# Reading a nanobody interface, one candidate at a time

Target, a head-tail adaptor from Rhodobacterales: MSAVAMALDALFVDANISVEIWHRDGEGRFTRARGILRRPDEITEFGSARLLSETIRIDVRVAEIPDPRPQEQILIGDETFLIQGEPVRDRERLIWTVEAAPA

Starting binder, a nanobody (VHH): QWQLVESGGGLVQAGGSLRLSCTASGFISSIFMIGWYRQTAGNEREWVALIFNEGRLLYADSVKGRFTISRDNAKNTVYLQMNSLKPEDTAVYYCTANVREEDGGTEYYWGQGTPVTVSS

Backbone model:
């Protein structure tokens, strides 16, 4: 296990950084994982604020959710989201970034 | 070792009711999600009704308004009240739980299933 993977695991288990999510696959199976939400109000480039405020971006570990697909559901608390488009995997194949919209 | 024991299945006429029970052995606080799946002949198991640890209830569209899931933590038991039953509800009903494992991961546990037959 690489040092990068161990450092990422520490982030995803930190309840101050990650939240519990459930992924529902196309067969209706629910998988629990930890996700890191990227909020639309994160100030990195103000001009990128856009009407995509109804969508969220969720980082999840590939080890927890190996194959997220468009139109599958992500449950967070009492809310349900639908994955929009193809999830993007990082270069190291450790993290999926999933864009999702309210169901 | 975890076990899930279902009861309450049987034969009932369309429009009738049944209550399924599932008793979990082990600590209820180790359960992230518990509920019911069902399987018809020749098909994969499909979820029916689930209770998540934070209290959220989720129902499949085909059973909303007819089925009610509930939990009695003192008895480590989850119930599925099935009203207005239809022949399409005929299936083997499985209790399932997603539980925290000692290594920090999670695992699904399944009961042996309880058959429900709804005759017209």

The site lies mainly on the target's strands, where the rings of Trp22 and Phe30 are joined by Arg32, Leu75 and a polar stretch from Gly77 to Thr80. The binder meets it with its loops, CDR1, CDR2 and CDR3, and with framework residues such as Trp47. Numbering is sequential along each chain and follows no antibody scheme.

Every structure and outcome here is computed, not measured in an experiment. Each candidate changes the binder and is compared with the template, the best design so far, which at first is the starting nanobody.

## Candidate 1

Q: Up, down or flat: where does predicted binding go with glycine in place of Phe32 and arginine in place of Met33?

A: Down, steeply. In the template, both CDR1 residues rest on target Trp22, and Phe32 also meets target Arg32. The candidate cannot be placed reliably on the target. Removing a ring and adding a charge may spoil this nonpolar contact, but the two effects are not separated.

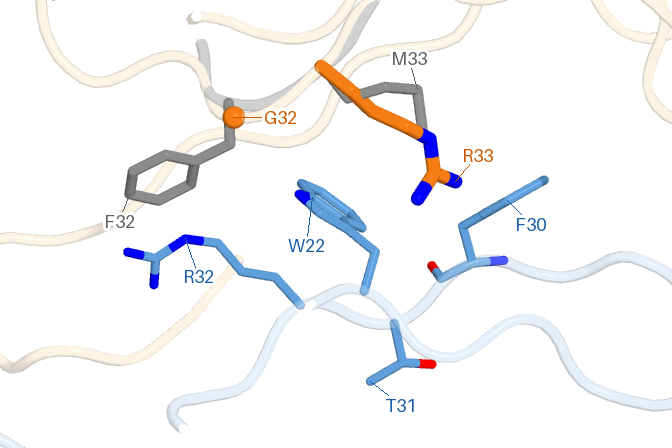
Glycine in place of Phe32 and arginine in place of Met33, overlaid on the template pose near target Trp22 and Arg32, with old side chains gray, new ones orange and target residues blue. These views use one predicted model apiece and draw its polar contacts as dashes; the text goes by what most predictions agree on, which may be fewer bonds.

## Candidate 2

Q: How is modelled binding affected by leucine in place of Arg56 and serine in place of Asn98?

A: Very negatively. In CDR2, Arg56 lies against target Leu75 and Asp78, and hydrogen-bonds to target Thr80 and the backbone of Gly77 and Glu79. In CDR3, Asn98 touches target Trp22. Leucine's side chain cannot form hydrogen bonds, and serine has less reach than asparagine. Either could explain why no dependable pose emerges.

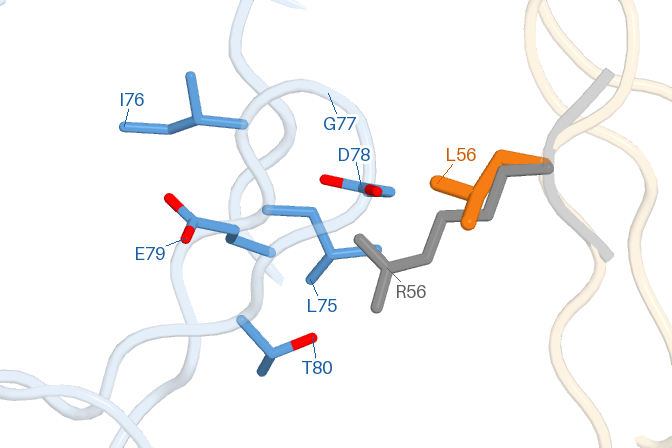
Leucine in place of Arg56, overlaid on the template pose beside target Leu75 to Thr80.

## Candidate 3

Q: Does glutamine in place of Phe32 leave predicted binding unchanged?

A: No, it falls sharply, and the binder's position becomes uncertain. This single change trades an aromatic ring for a flexible polar amide. The ring's broad face probably matters for packing against target Trp22 and Arg32.

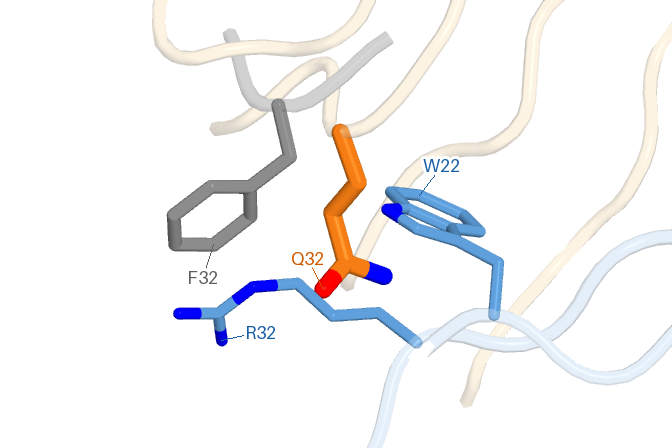
Glutamine in place of Phe32, with target Trp22 and Arg32.

## Candidate 4

Q: Is asparagine in place of Thr106 expected to damage binding?

A: It isn't; predicted binding improves. Threonine at this CDR3 position only grazes target Arg32, whereas asparagine settles against it. The amide extends farther from the backbone, which may help close the gap. This candidate becomes the template.

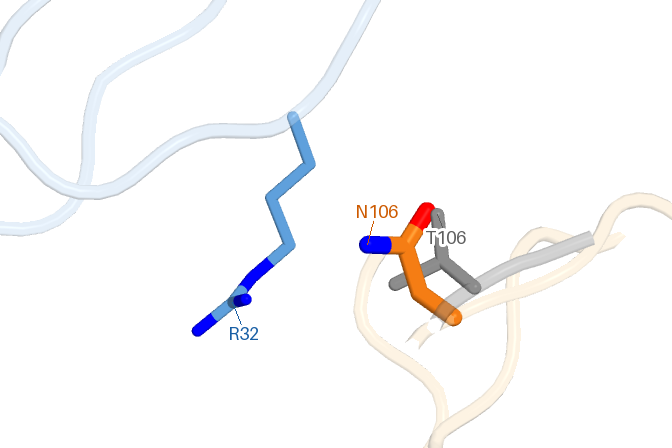
Asparagine in place of Thr106, with target Arg32.

## Candidate 5

Q: Is histidine in place of Leu50 predicted to be affinity-enhancing, affinity-reducing or neutral?

A: Strongly affinity-reducing. Leu50, in CDR2, makes a nonpolar contact with target Phe30. With histidine, no convincing complex forms in the prediction. A flat, polar ring may fit badly into the space that leucine fills.

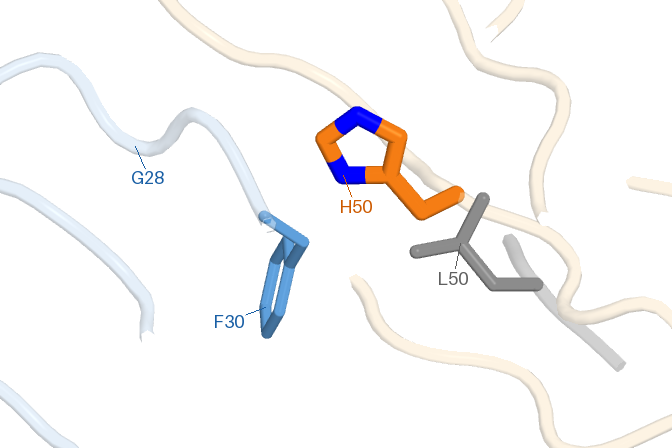
Histidine in place of Leu50, with target Gly28 and Phe30.

## Candidate 6

Q: With tyrosine in place of Arg56 and glutamate in place of Asn106, is the candidate predicted to be the better binder?

A: No, predicted much worse, with no trustworthy pose. Tyrosine is unlikely to reproduce arginine's hydrogen bonds to target Gly77, Glu79 and Thr80. The residue facing target Arg32 changes too, so this result alone cannot divide the blame.

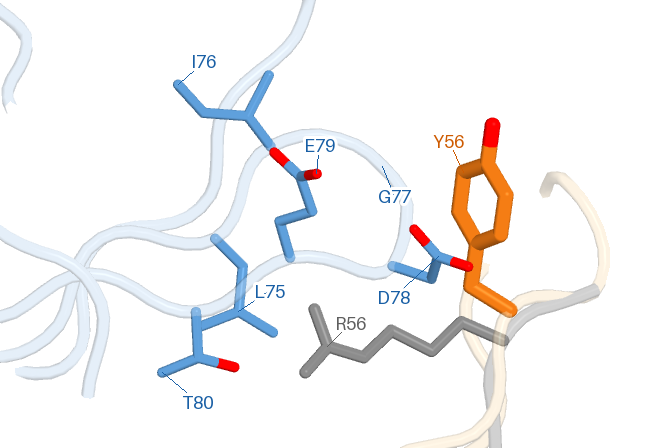
Tyrosine in place of Arg56, with target Leu75 to Thr80.

## Candidate 7

Q: Is computed binding up, down or flat with aspartate in place of both Phe32 and Tyr108?

A: Far down. The template uses Phe32 against target Trp22 and Arg32, while Tyr108, in CDR3, hydrogen-bonds to the backbone of target Phe30. Short acidic side chains probably serve neither role, though the placement is too uncertain to show new contacts.

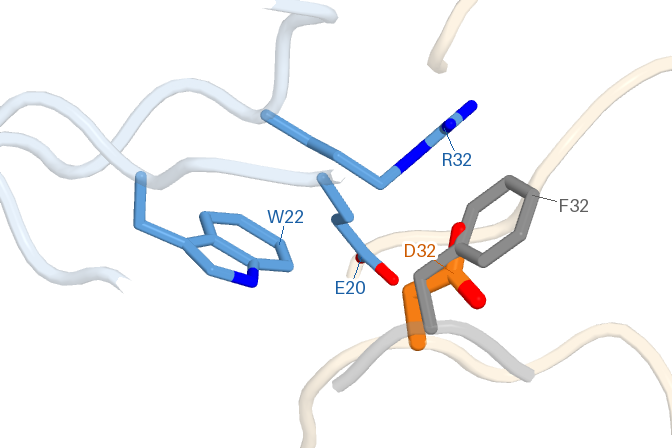
Aspartate in place of Phe32, with target Glu20, Trp22 and Arg32.

## Candidate 8

Q: How is predicted binding affected by valine in place of Phe32 and phenylalanine in place of Arg56?

A: Negatively, by a wide margin, and the binder finds no clear seat. Valine offers less surface to target Trp22 and Arg32, and phenylalanine lacks the donors that reach target Gly77, Glu79 and Thr80. Both losses may contribute.

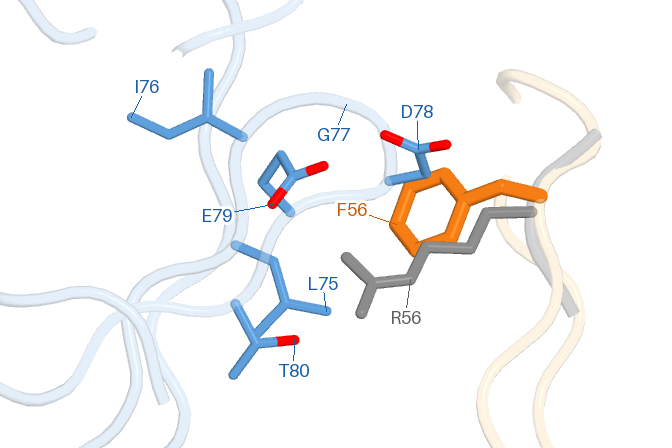
Phenylalanine in place of Arg56, with target Leu75 to Thr80.

## Candidate 9

Q: Does methionine in place of Leu50 leave modelled binding unchanged?

A: No, it drops heavily, leaving no reliable pose. Methionine is nonpolar and close to leucine in size, but unbranched and more flexible. Taken with the histidine result, this suggests that the contact with target Phe30 depends on shape as well as hydrophobicity.

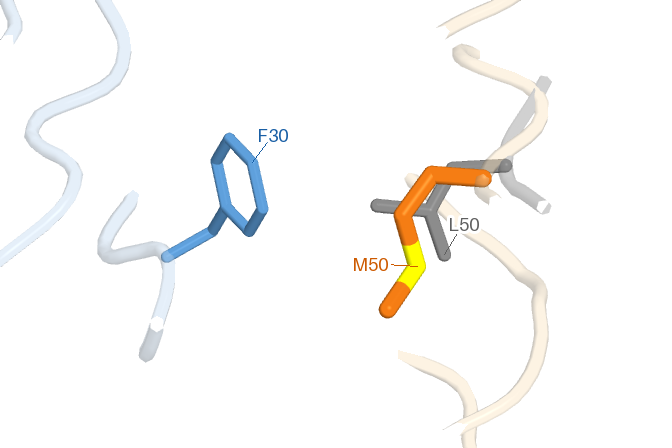
Methionine in place of Leu50, with target Phe30.

## Candidate 10

Q: Does valine in place of Phe32, on its own, damage predicted binding?

A: It does; predicted binding suffers. Valine still touches target Trp22 and Arg32, and binder Asn106 even gains contact with target Thr31 and a hydrogen bond to the backbone of target Arg32. The loss is milder than with glutamine, so a small nonpolar group seems to do part of the ring's job.

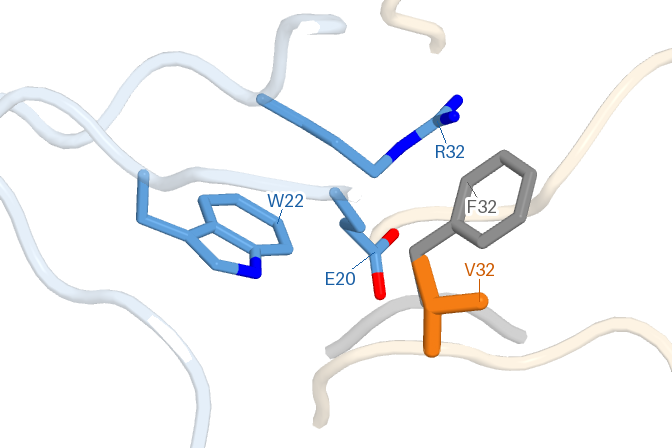
Valine in place of Phe32, with target Glu20, Trp22 and Arg32.

## Candidate 11

Q: Does the prediction class glycine in place of Phe32, with aspartate in place of Tyr108, as affinity-enhancing, affinity-reducing or neutral?

A: Severely affinity-reducing. Glycine, with no side chain, hardly reaches target Trp22 and Arg32. Aspartate loses tyrosine's hydrogen bond to the backbone of target Phe30 and finds no lasting partner. Contact thins at both positions, and the share of each is unknown.

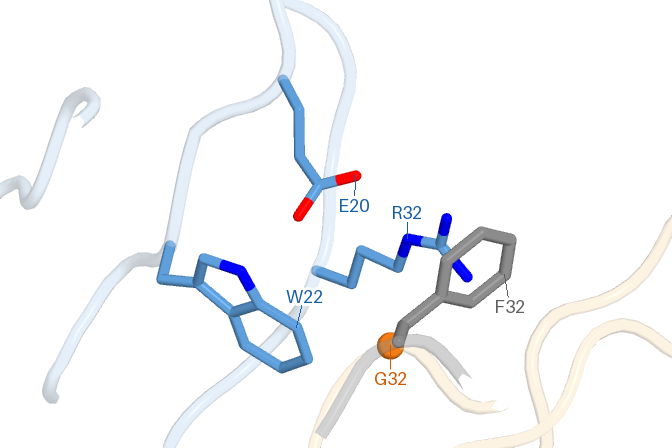
Glycine in place of Phe32, with target Glu20, Trp22 and Arg32.

## Candidate 12

Q: Is the candidate with tyrosine in place of Leu50 predicted to bind better?

A: No, far worse. Another ring beside target Phe30 might seem attractive, yet the complex is no longer well defined. Tyrosine is probably too bulky for leucine's space, consistent with a need for a particular shape here.

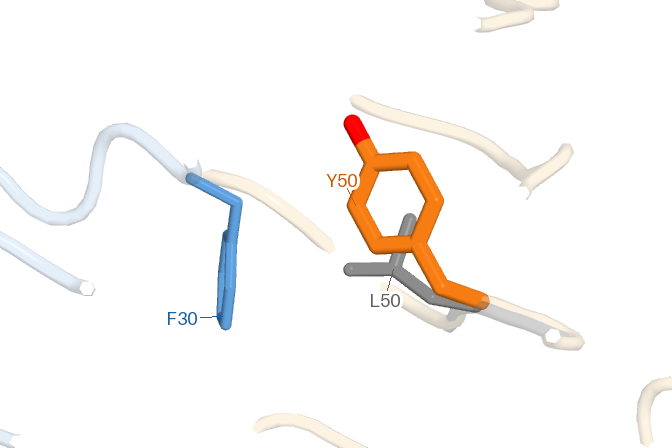
Tyrosine in place of Leu50, overlaid on the template pose beside target Phe30.

## Candidate 13

Q: Up, down or flat: what does isoleucine in place of Arg56 do to expected binding?

A: Down. Isoleucine touches target Gly77 and Asp78, but arginine's hydrogen bonds and its contact with target Leu75 are gone. Elsewhere, binder Trp47 leaves target Gly28, and binder Asn106 leaves target Arg32. Binder Glu54 is no longer near the like charge of target Glu20, but any relief appears too small to compensate.

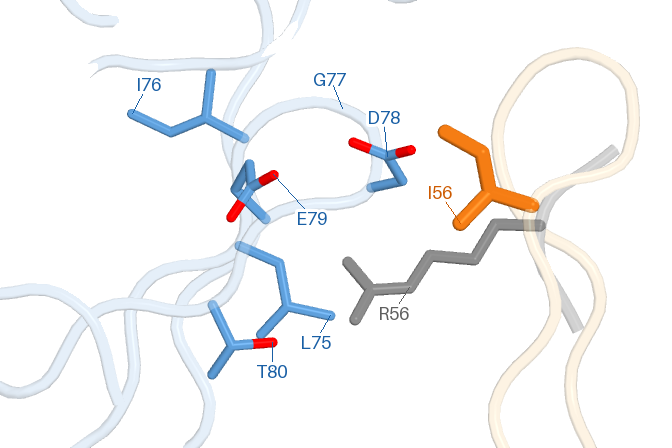
Isoleucine in place of Arg56, with target Leu75 to Thr80.

## Candidate 14

Q: How is computed binding affected by methionine in place of Phe52 and glutamine in place of Asn98?

A: Very negatively. Phe52, in CDR2, spans target Trp22, Phe30 and Leu75, and Asn98 also meets that tryptophan. The candidate has no credible docked position. Loss of the central ring is a plausible cause, but the longer amide could also crowd the site.

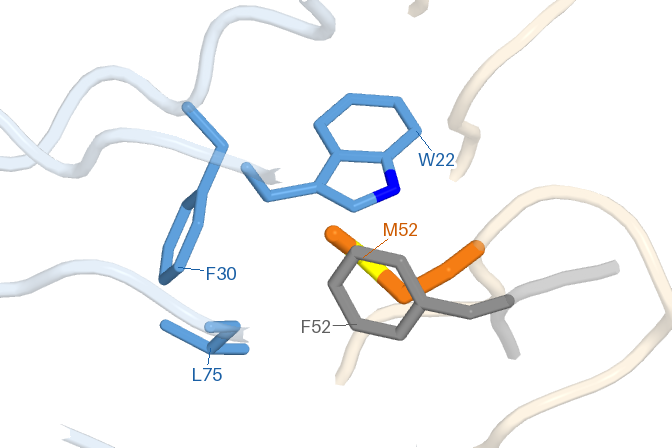
Methionine in place of Phe52, with target Trp22, Phe30 and Leu75.

## Candidate 15

Q: Does glutamate in place of Asn106 leave predicted binding unchanged?

A: No, it goes down. Glutamate keeps the packing against target Arg32 and adds a salt bridge to it, so the contacts do not explain the loss. In general, a charge pair need not repay the cost of taking its partners out of water.

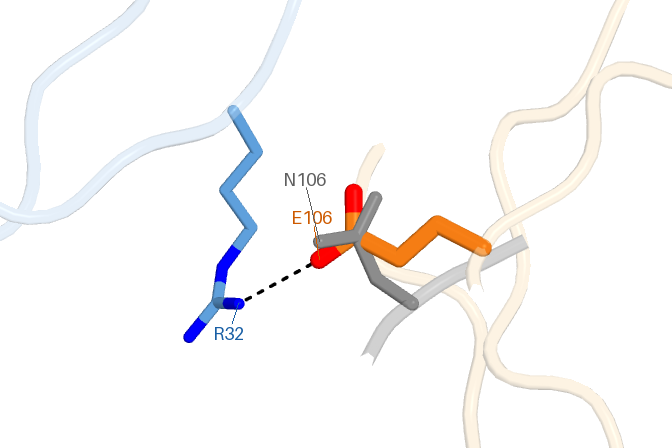
Glutamate in place of Asn106, with target Arg32.

## Candidate 16

Q: Do glutamate in place of Phe32 and valine in place of Met33 damage modelled binding?

A: They do, badly, and the pose cannot be trusted. Both original side chains cover target Trp22. Glutamate could in principle pair with target Arg32, but a charge and a shorter neighbor probably make a poor surface for the tryptophan. Valine's own effect is not isolated.

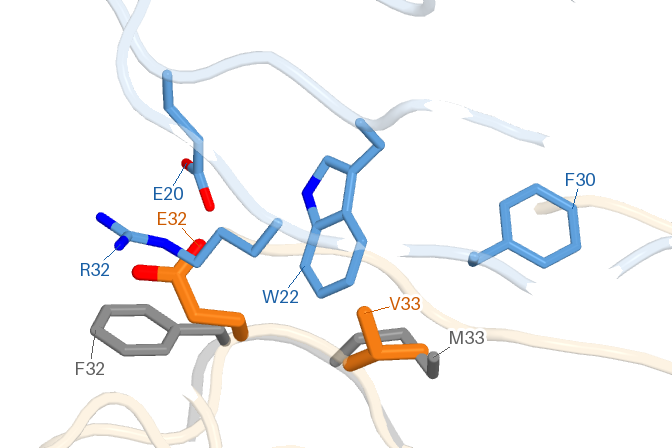
Glutamate in place of Phe32 and valine in place of Met33, overlaid on the template pose near target Glu20, Trp22, Phe30 and Arg32.

## Candidate 17

Q: Is tyrosine in place of Leu50, with phenylalanine in place of Tyr108, predicted to enhance affinity, reduce it or be neutral?

A: To reduce it greatly, with no settled pose. Both positions face target Phe30, and phenylalanine lacks tyrosine's hydrogen-bonding hydroxyl. Since tyrosine at position 50 causes a large loss by itself, this candidate says little about that hydroxyl at position 108.

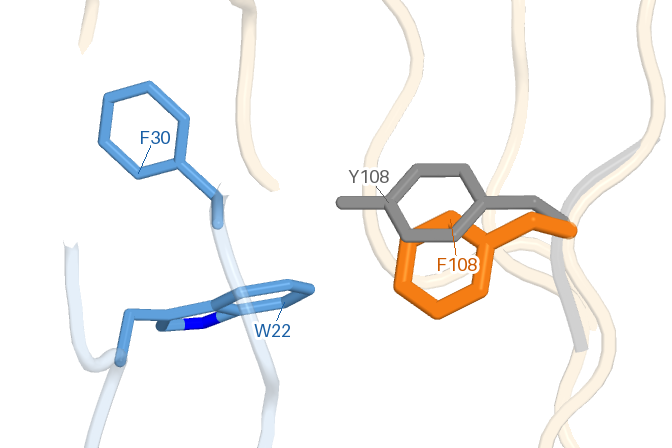
Phenylalanine in place of Tyr108, overlaid on the template pose near target Trp22 and Phe30.

## Candidate 18

Q: With histidine in place of Glu54 and glutamate in place of Gly104, is the candidate predicted to be the better binder?

A: Yes, predicted better. In CDR2, Glu54 sits near another negative charge, target Glu20. Histidine removes that pairing, rests against target Gly77, and hydrogen-bonds to its backbone and to target Asp78. In CDR3, Gly104 has no consistent contact, whereas glutamate reaches target Val13. Reduced repulsion, new hydrogen bonds and added packing may all help, and neither change can be credited alone. Both join Asn106 in the new template.

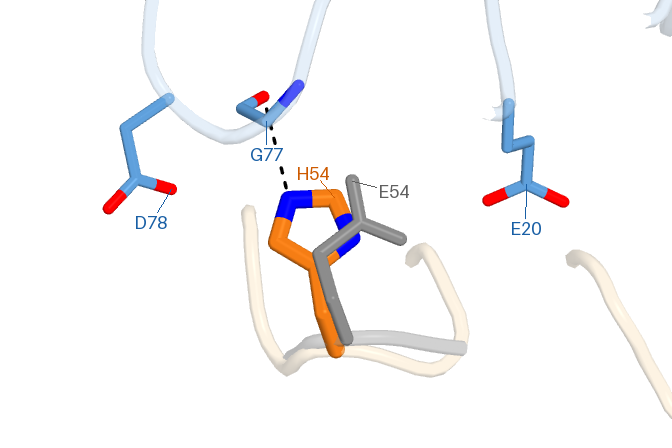
Histidine in place of Glu54, with target Glu20, Gly77 and Asp78.

## Candidate 19

Q: Does predicted binding go up, go down or stay flat with phenylalanine in place of Leu50 and valine in place of Phe52?

A: Down, a long way. In the template, both residues meet target Phe30, and Phe52 also reaches target Trp22 and Leu75. The ring and the branched side chain effectively trade places, and the binder's placement becomes unreliable. Their arrangement seems to matter more than their combined hydrophobicity.

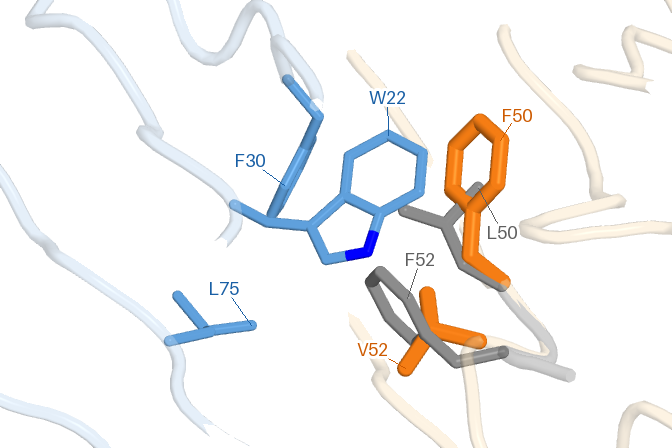
Phenylalanine in place of Leu50 and valine in place of Phe52, overlaid on the template pose near target Trp22, Phe30 and Leu75.

## The best design

Candidate 18 ranks highest, carrying histidine in place of Glu54, glutamate in place of Gly104 and asparagine in place of Thr106. Its predicted binding is far better than the starting nanobody's, although the interface is modelled with only moderate confidence.

Its sequence: QWQLVESGGGLVQAGGSLRLSCTASGFISSIFMIGWYRQTAGNEREWVALIFNHGRLLYADSVKGRFTISRDNAKNTVYLQMNSLKPEDTAVYYCTANVREEDEGNEYYWGQGTPVTVSS

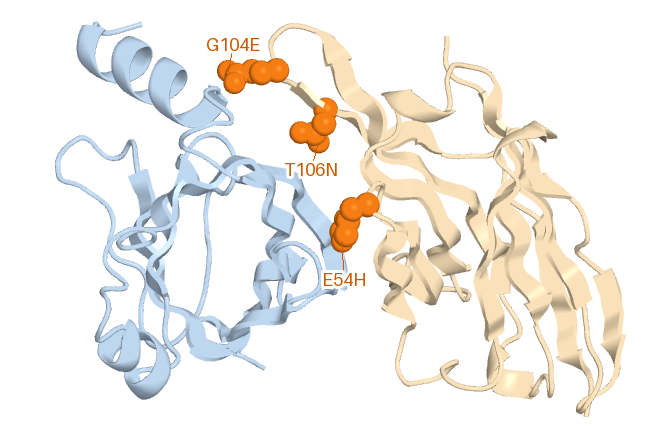
The whole final complex, with the target pale blue, the binder pale orange and the side chains that differ from the start as orange spheres.

## What this target wants

The predictions favor a closely fitted nonpolar surface over target Trp22 and Phe30. On the binder, that means a ring at position 32 and leucine at position 50, where even methionine fares poorly. Binder Met33, Phe52, Asn98 and Tyr108 also meet this patch, but they change only in pairs, so the case for each is less direct. Binder Trp47 and Leu58 touch it too and remain untested.

Along target Gly77 to Thr80, the predictions favor hydrogen-bond donors: arginine at binder position 56 and histidine at 54, the latter supported only together with Glu104 against target Val13. Facing target Arg32, binder position 106 does better with neutral asparagine than with threonine or glutamate.

They argue against shrinking or polarizing binder Phe32, reshaping Leu50, trading Arg56 for a hydrophobic or aromatic side chain, and assuming that a new salt bridge brings a gain.